# Side-chain mutations in a minibinder designed against gp17

The target was tail completion protein gp17 from *Methanobrevibacter* sp., possibly one domain of it: MVNAKKIYSQLLSNARILEIIPEENIFNSYPSLISQFPCIIFLDENQNDIEYADNKSLATRCSVSIHVFSKKIDGYPTTSEIALVVTEVMNNDFWNCSSNGEVSDPQQDVEHRVLNFNKSILY

The starting design was an 87-residue minibinder: QKYLSRSALAKELYKLARELLKESPKVKYSDSLENILAQLFHKFYEKNKKKGKSDDEIFEMIRRKIRKLFKKKKSFSAEDFKDALFN

Backbone model:
Amino acid sequence: MVNAKKIYSQLLSNARILEIIPEENIFNSYPSLISQFPCIIFLDENQNDIEYADNKSLATRCSVSIHVFSKKIDGYPTTSEIALVVTEVMNNDFWNCSSNGEVSDPQQDVEHRVLNFNKSILY
Amino acid sequence: QKYLSRSALAKELYKLARELLKESPKVKYSDSLENILAQLFHKFYEKNKKKGKSDDEIFEMIRRKIRKLFKKKKSFSAEDFKDALFN
Repeated sequence: MVNAKKIYSQLLSNARILEIIPEENIFNSYPSLISQFPCIIFLDENQNDIEYADNKSLATRCSVSIHVFSKKIDGYPTTSEIALVVTEVMNNDFWNCSSNGEVSDPQQDVEHRVLNFNKSILY
Repeated sequence: QKYLSRSALAKELYKLARELLKESPKVKYSDSLENILAQLFHKFYEKNKKKGKSDDEIFEMIRRKIRKLFKKKKSFSAEDFKDALFN
């Protein structure tokens, strides 16, 4: 099980994150409407058992997606800038980034990027 | 600040894990195993850093313990690596 509290704490403890994102704009659930910018939404995804030796399950592979939103307006950070800092924070806790890409958003002038991370955790 | 940053430390621990995994033909490499080893090495590093060990001493301790494990067993679980470091 992904420890959302630990991820939240790690993001909030990073001064570069807090310079870019107000702490109230970091969420662990996806709302029906994104209205505060810039913001970060992190979501736990799948967990899968991993066999290392023989047929015995040795670890769980955990996945997290991090959605980064900003505005395509002067004065707002780019999602690429935010993603660099987020990736550094996650890498420091041994989360590996498996994908990083901009995605379409129906709201005008909204920039949306999705990062996927995984980490293998011993039983 | 005067030692490796947390980002640089994580990179060095991954490099160490890759190095050691290449040394044993009996251990099949995987990204998950590398990730697990880096985490175990980090935990070991934290414990020994608190005891005042230098980075070089800690990395060499890890190498010695893992290489000893590779000599003693034909197959390995992740728990074997944990035991090698912490027992």

The target site comprised strand residues, including Ile50, Arg61, Asn96, Lys119, Ser120 and Leu122, the helical stretch around Asn92, and loops bearing Tyr52, Phe94 and Tyr123. The binder met it mainly through helices 1 and 2, with a contact from helix 4. All structures and binding effects described here were computed, not measured. Each mutant was built on and compared with the best design so far, termed the reference, which was initially the starting design.

## Helices 1 and 2 along the target surface

The mutant p.Arg6Ser/p.Ala38Ile was disfavored by the calculation. Binder Arg6 had lain against target Asn92, which the shorter serine scarcely reached. Ile38 kept alanine's contact with target Phe94, but binder Ala10 lost its own. New contacts from binder Ser30 and Ser32 to target Glu51 and Ala53 evidently did not compensate.

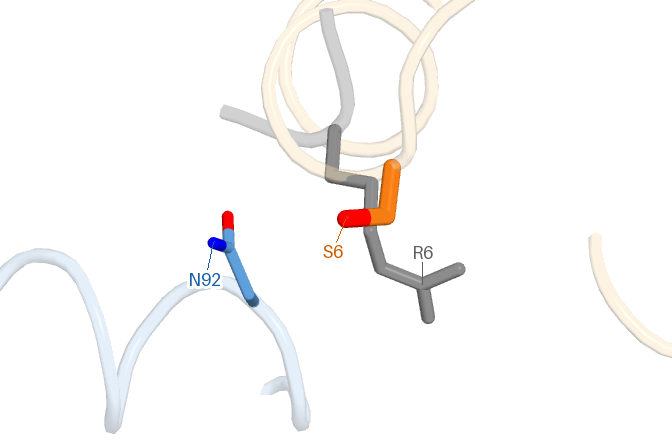
The p.Arg6Ser mutation near target Asn92, with the old side chain gray, the new one orange and target residues blue. Here and below, any dashes link polar atoms that lie close in one sampled model; a bond that most other predictions lack is treated as absent in the text.

With p.Leu13Val/p.Ser32Gly, predicted affinity fell. Val13 in helix 1 settled against target Phe94, which leucine had only grazed. In helix 2, however, glycine gave up serine's packing on target Ile50 and its hydrogen bonds to Arg61 and Ser120. Losing that hydroxyl, and introducing a poor helix former, probably outweighed the gain.

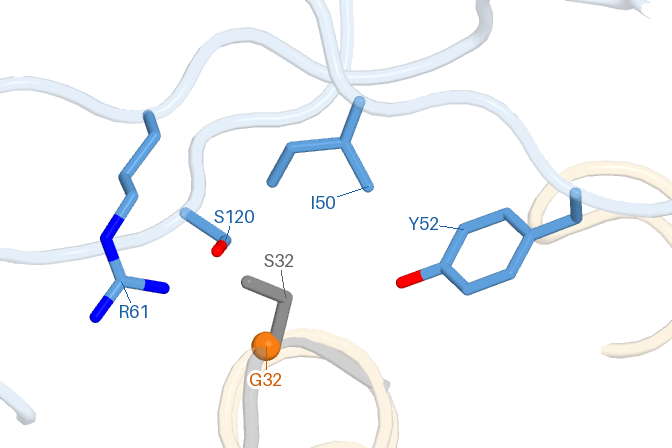
The p.Ser32Gly mutation with target Ile50, Tyr52, Arg61 and Ser120.

The pair p.Ser7Leu/p.Ala38Leu was expected to hurt severely, and the mutant could not be placed reliably on the target. Ser7 had formed a backbone hydrogen bond with target Asn92, and Ala38 had rested on Phe94. Leucine may have been too bulky at either site.

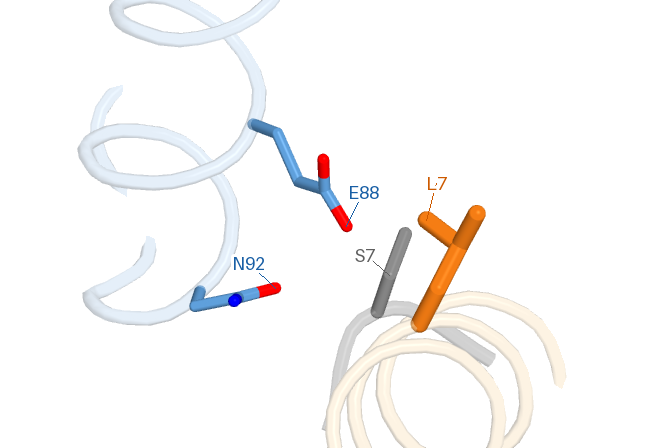
The p.Ser7Leu mutation, overlaid on the reference pose, near target Glu88 and Asn92.

Predicted affinity decreased for p.Ala10Gly/p.His42Leu. Both original residues had packed on target Phe94. Leu42 continued to do so, whereas Gly10 made no lasting contact, suggesting that the missing methyl group cost packing or helix stability.

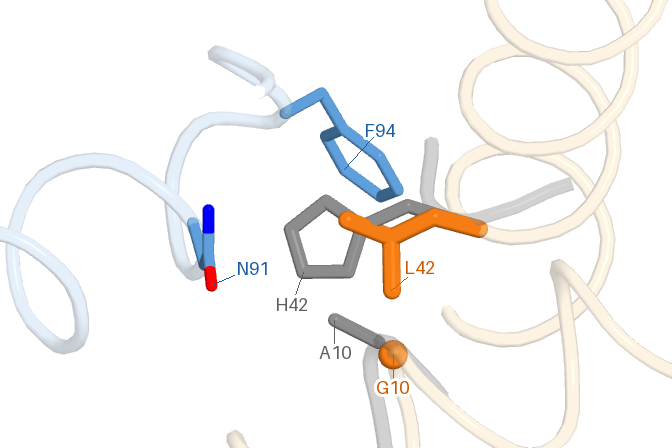
The p.Ala10Gly/p.His42Leu mutations with target Asn91 and Phe94.

The calculation strongly disfavored p.Leu33Phe/p.His42Gln and found no dependable binding arrangement. In the reference, these helix 2 residues had packed on target Tyr52 and Phe94, respectively. The added ring at 33 and the lost ring at 42 were both possible causes.

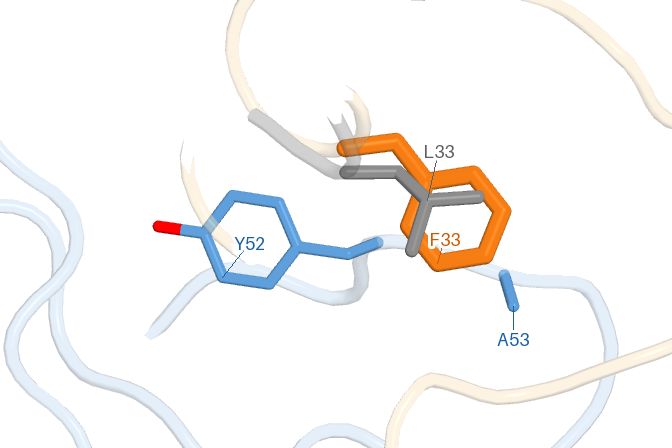
The p.Leu33Phe mutation near target Tyr52 and Ala53.

For p.Ser7Leu/p.Asn35Gln, predicted affinity fell sharply. Gln35 retained asparagine's hydrogen bonds to the target backbone at Phe94 and Ser120, added one at Asn118 and packed on Asn96. Leu7 exchanged serine's bond to target Asn92 for contact with Glu88. Its presence in another heavily penalized mutant cast suspicion on Leu7, although a longer residue at 35 might also have strained the fit.

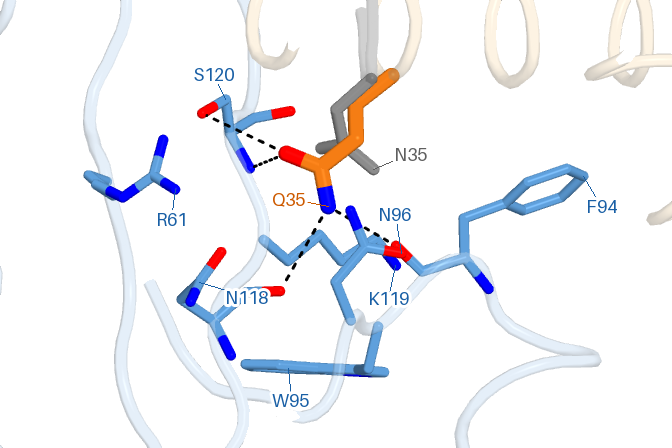
The p.Asn35Gln mutation among target Phe94, Asn96, Asn118 and Ser120.

## The binder's loops and the center of helix 2

The loop mutations p.Lys28Ile/p.Ser77Phe were expected to hurt. Position 28 had no persistent target contact before or after. Phe77 packed on target Ala53, which serine had only brushed, and binder Ser32 gained a hydrogen bond to target Glu51. These contacts did not account for the decline.

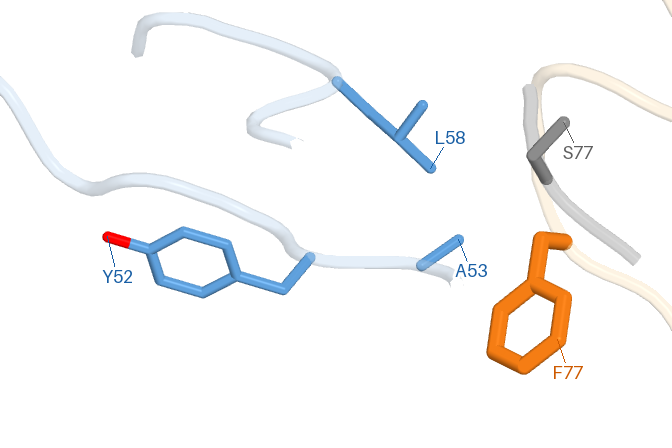
The p.Ser77Phe mutation with target Tyr52, Ala53 and Leu58.

On its own, p.Gln39Tyr caused a large decrease in predicted affinity and left the binder's placement uncertain. Gln39 in helix 2 had packed on target Phe94 and Lys119 while hydrogen bonding to the backbone of Ser120. A rigid aromatic ring presumably could neither fit that space nor reproduce the amide's bond.

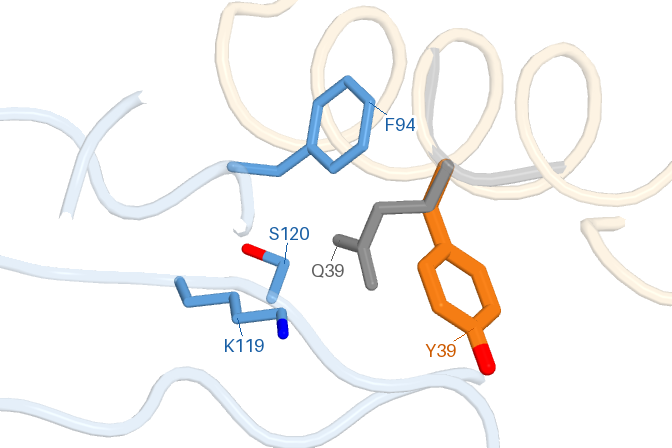
The p.Gln39Tyr mutation, overlaid on the reference pose, with target Phe94, Lys119 and Ser120.

## Helix 3 and the margins of the interface

The mutation p.Asp55Pro was favored by the calculation, and this mutant became the reference. Neither residue at this helix 3 position made sustained contact with the target, so direct contacts offered no explanation. Proline often suits the start of a helix and may have steadied the binder's fold.

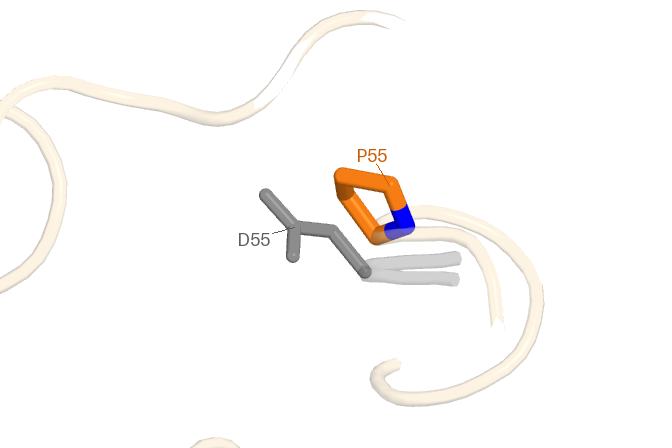
The p.Asp55Pro mutation, with no target residue close enough to be drawn.

Predicted affinity was essentially unchanged by p.Lys26Val/p.Glu79Asp, and the reference was retained. Loop position 26 stayed off the interface. In helix 4, Glu79 had skimmed target Ser57 and Tyr123, and Asp79 remained similarly peripheral, near Leu58, Leu122 and Tyr123. Binder Leu13 gained packing on target Phe94 without evident benefit.

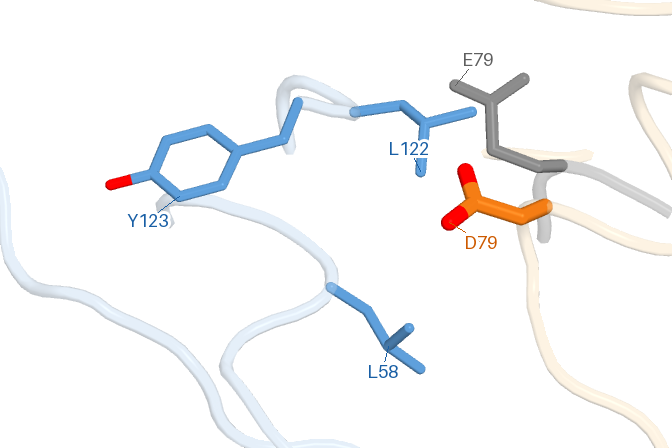
The p.Glu79Asp mutation near target Leu58, Leu122 and Tyr123.

The combination p.Asn35Leu/p.Glu79Leu was strongly disfavored by the calculation, which yielded no trustworthy complex. Leucine's side chain could not supply Asn35's hydrogen bonds to the target backbone at Phe94 and Ser120. Since Glu79 had been only marginally engaged, the lost amide was the likelier cause.

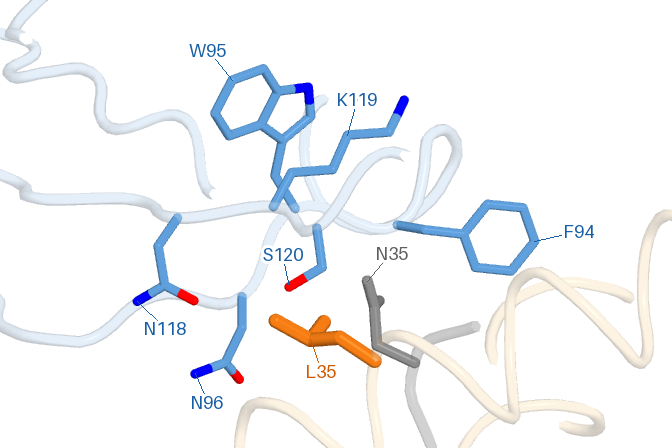
The p.Asn35Leu mutation with target Phe94, Asn96, Asn118 and Ser120.

## The face spanning target Phe94 and Arg61

Predicted affinity dropped steeply with p.Leu33Lys/p.Ala38Val. Leu33 had no regular target contact in this reference, nor did lysine. Val38 still packed on target Phe94, but binder Ser32 lost its hydrogen bond to target Arg61. The branched valine may have crowded the interface, or the new positive charge may have been unwelcome near the arginine.

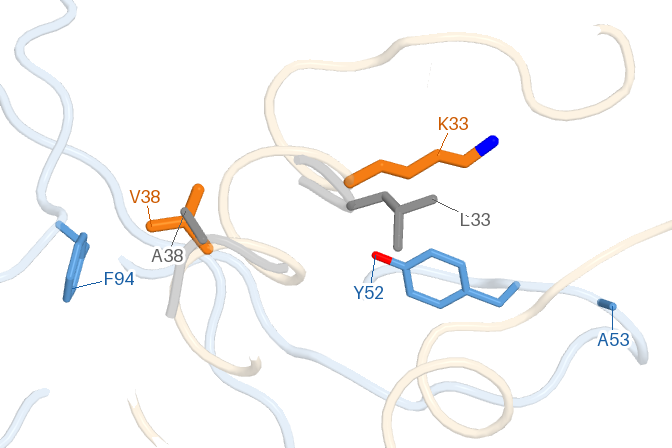
The p.Leu33Lys/p.Ala38Val mutations with target Tyr52, Ala53 and Phe94.

The mutations p.Ser7Phe/p.Val27Tyr were expected to hurt considerably. Ser7 had only lightly touched target Glu88 and Asn92 in this reference, whereas Phe7 formed a backbone hydrogen bond with Asn92. Loop position 27 remained out of contact. The contacts did not explain the loss, although a bulky residue at 7 again accompanied a large penalty.

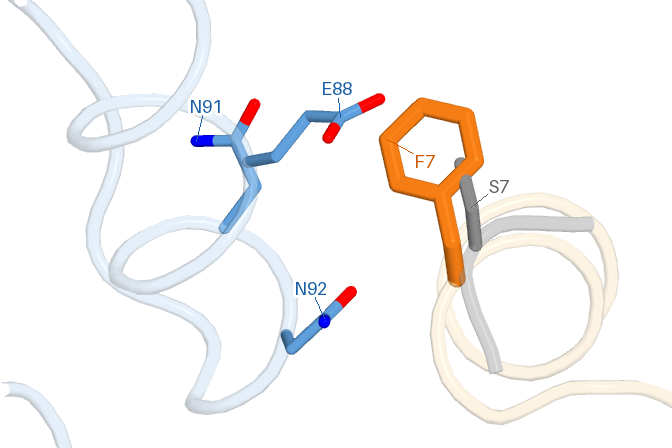
The p.Ser7Phe mutation near target Glu88, Asn91 and Asn92.

A large fall in predicted affinity followed p.Tyr14Phe/p.Ser32Tyr. Phe14 kept tyrosine's packing on target Phe94 but lacked the hydroxyl to bond with Asn96. Tyr32 lay against target Glu51 and Arg61, losing serine's bond to the arginine while forming a backbone bond with Ser120. The binder shifted, perhaps to accommodate that ring: its Leu40 gained contact with target Leu122, while its Ala78 lost target Ser57 and Leu122.

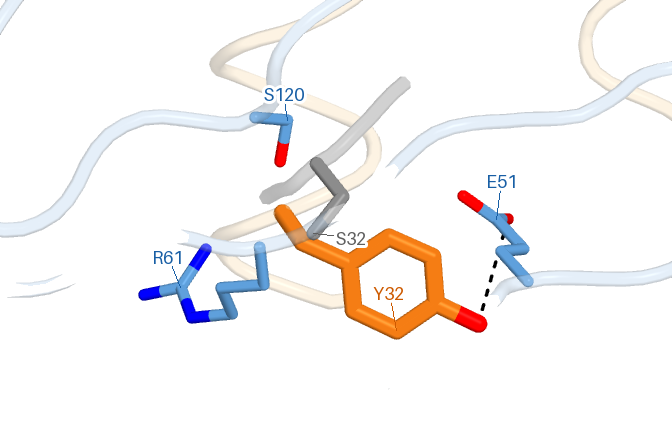
The p.Ser32Tyr mutation with target Glu51, Arg61 and Ser120.

With p.Ala10Val/p.Ser32Asp, predicted affinity rose, and both mutations entered the reference. Val10 packed on target Asn92 and Phe94, where alanine had made only glancing contact. Asp32 kept the hydrogen bond to target Ser120, packed on Ile50 and replaced the neutral bond to Arg61 with a salt bridge. Elsewhere, binder Leu13 engaged target Phe94 and binder Lys82 engaged target Leu122, while binder Ala78 loosened its hold. Fuller packing and charge pairing were both plausible contributors, but neither was tested alone.

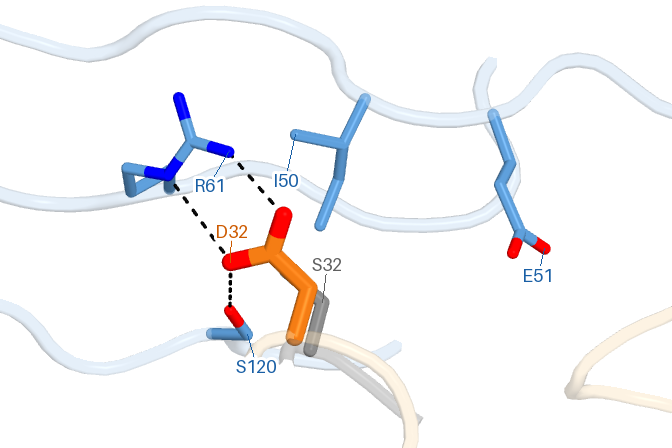
The p.Ser32Asp mutation with target Ile50, Glu51, Arg61 and Ser120.

The mutant p.Asp32Glu/p.Gln39Asn was heavily disfavored by the calculation. Glu32 preserved the salt bridge with target Arg61, but packed on Tyr52 instead of Ile50 and lost the bond to Ser120. The shorter Asn39 retained target Phe94 but reached neither Lys119 nor the Ser120 backbone. Side-chain length therefore appeared to matter even with the functional groups conserved.

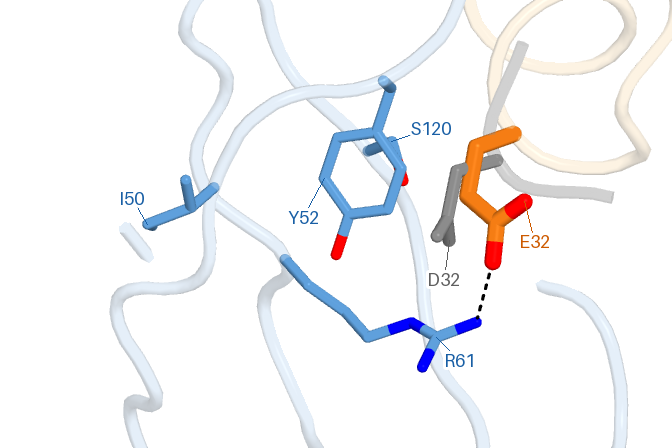
The p.Asp32Glu mutation with target Ile50, Tyr52, Arg61 and Ser120.

Predicted affinity decreased with p.Tyr14Arg/p.Glu79Gln. Arg14 hydrogen bonded to target Asn96 and the Phe94 backbone, but the packing of Tyr14 and binder Leu13 on Phe94 disappeared. Position 79 stayed peripheral, and binder Ala78 regained target Leu122. Polar bonds seemingly could not replace nonpolar cover of the target's ring.

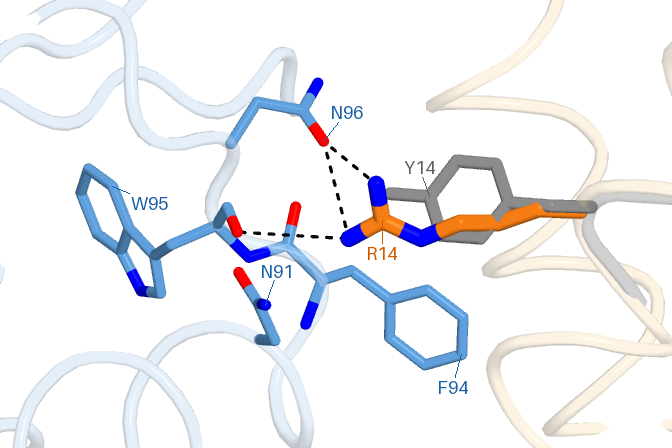
The p.Tyr14Arg mutation with target Asn91, Phe94, Trp95 and Asn96.

## Helix 4 and the target's C-terminal region

The single mutation p.Lys82Arg was expected neither to help nor to hurt appreciably, and it was not adopted. Arginine kept lysine's packing on target Leu122 and added a hydrogen bond to the Tyr123 backbone, while binder Ala78 also packed on Leu122. A bond at the edge of the interface may have gained little in competition with water.

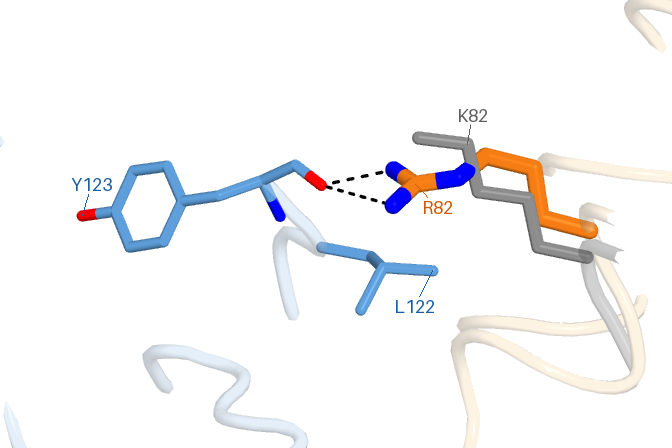
The p.Lys82Arg mutation with target Leu122 and Tyr123.

For p.Ala78Leu/p.Lys82Arg, predicted affinity increased, and the mutant became the reference. Ala78 had hardly reached target Leu58 and Leu122, whereas leucine packed on Tyr52, Ser57 and Leu122. Arg82 behaved as it had alone. Binder Lys28 gained a backbone hydrogen bond with target Tyr52, and binder Glu79 bonded to the target's Leu58 backbone and packed on Leu122. Because Arg82 alone had been neutral, the gain pointed to Leu78 filling a largely nonpolar gap, possibly with help from the arginine.

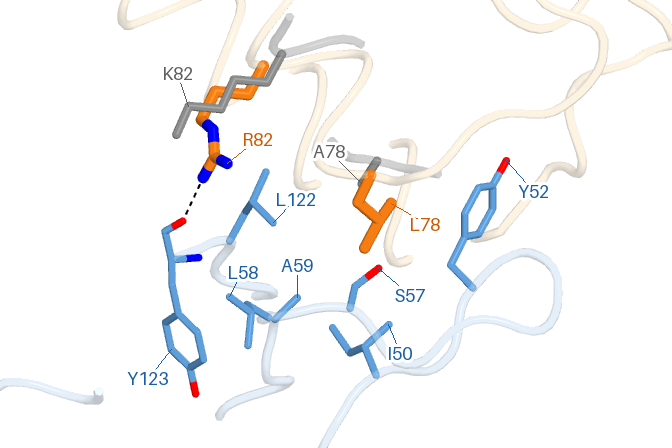
The p.Ala78Leu/p.Lys82Arg mutations with target Tyr52, Ser57, Leu58, Leu122 and Tyr123.

## What the predictions favored against gp17

The best design overall, p.Ala10Val/p.Ser32Asp/p.Asp55Pro/p.Ala78Leu/p.Lys82Arg, had a confidently modelled interface and was strongly favored over the starting design by the calculation.

Its sequence was: QKYLSRSALVKELYKLARELLKESPKVKYSDDLENILAQLFHKFYEKNKKKGKSPDEIFEMIRRKIRKLFKKKKSFSLEDFRDALFN

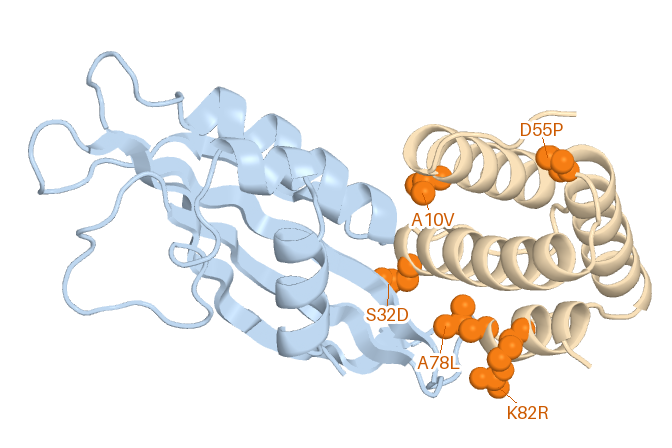
The final complex, with the target pale blue, the binder pale orange and side chains differing from the start as orange spheres.

The predictions favored close packing around target Phe94, supplied by binder Val10, Leu13, Tyr14, Ala38, Gln39 and His42, with Tyr14 also bonding to target Asn96. Around target Ser120, they favored polar side chains of the proper length: a short acid at binder position 32 to pair with target Arg61, and the amides Asn35 and Gln39 to bond with the target backbone. Toward target Tyr52 and Leu122, they favored aliphatic contacts from binder Leu33, Ile36 and Leu78. Lysine and arginine served about equally at binder position 82, and proline helped at 55, away from the interface.

The calculation disfavored binders with bulky residues at 7, anything tried in place of alanine at 38, glycine at 10 or 32, glutamate or tyrosine at 32, or replacements for Tyr14, Leu33, Asn35, Gln39 and His42. Apart from p.Gln39Tyr, these cautions came from paired mutations and remained tentative. Overall, the predictions favored filling nonpolar gaps while preserving the hydrogen bonds around target Ser120.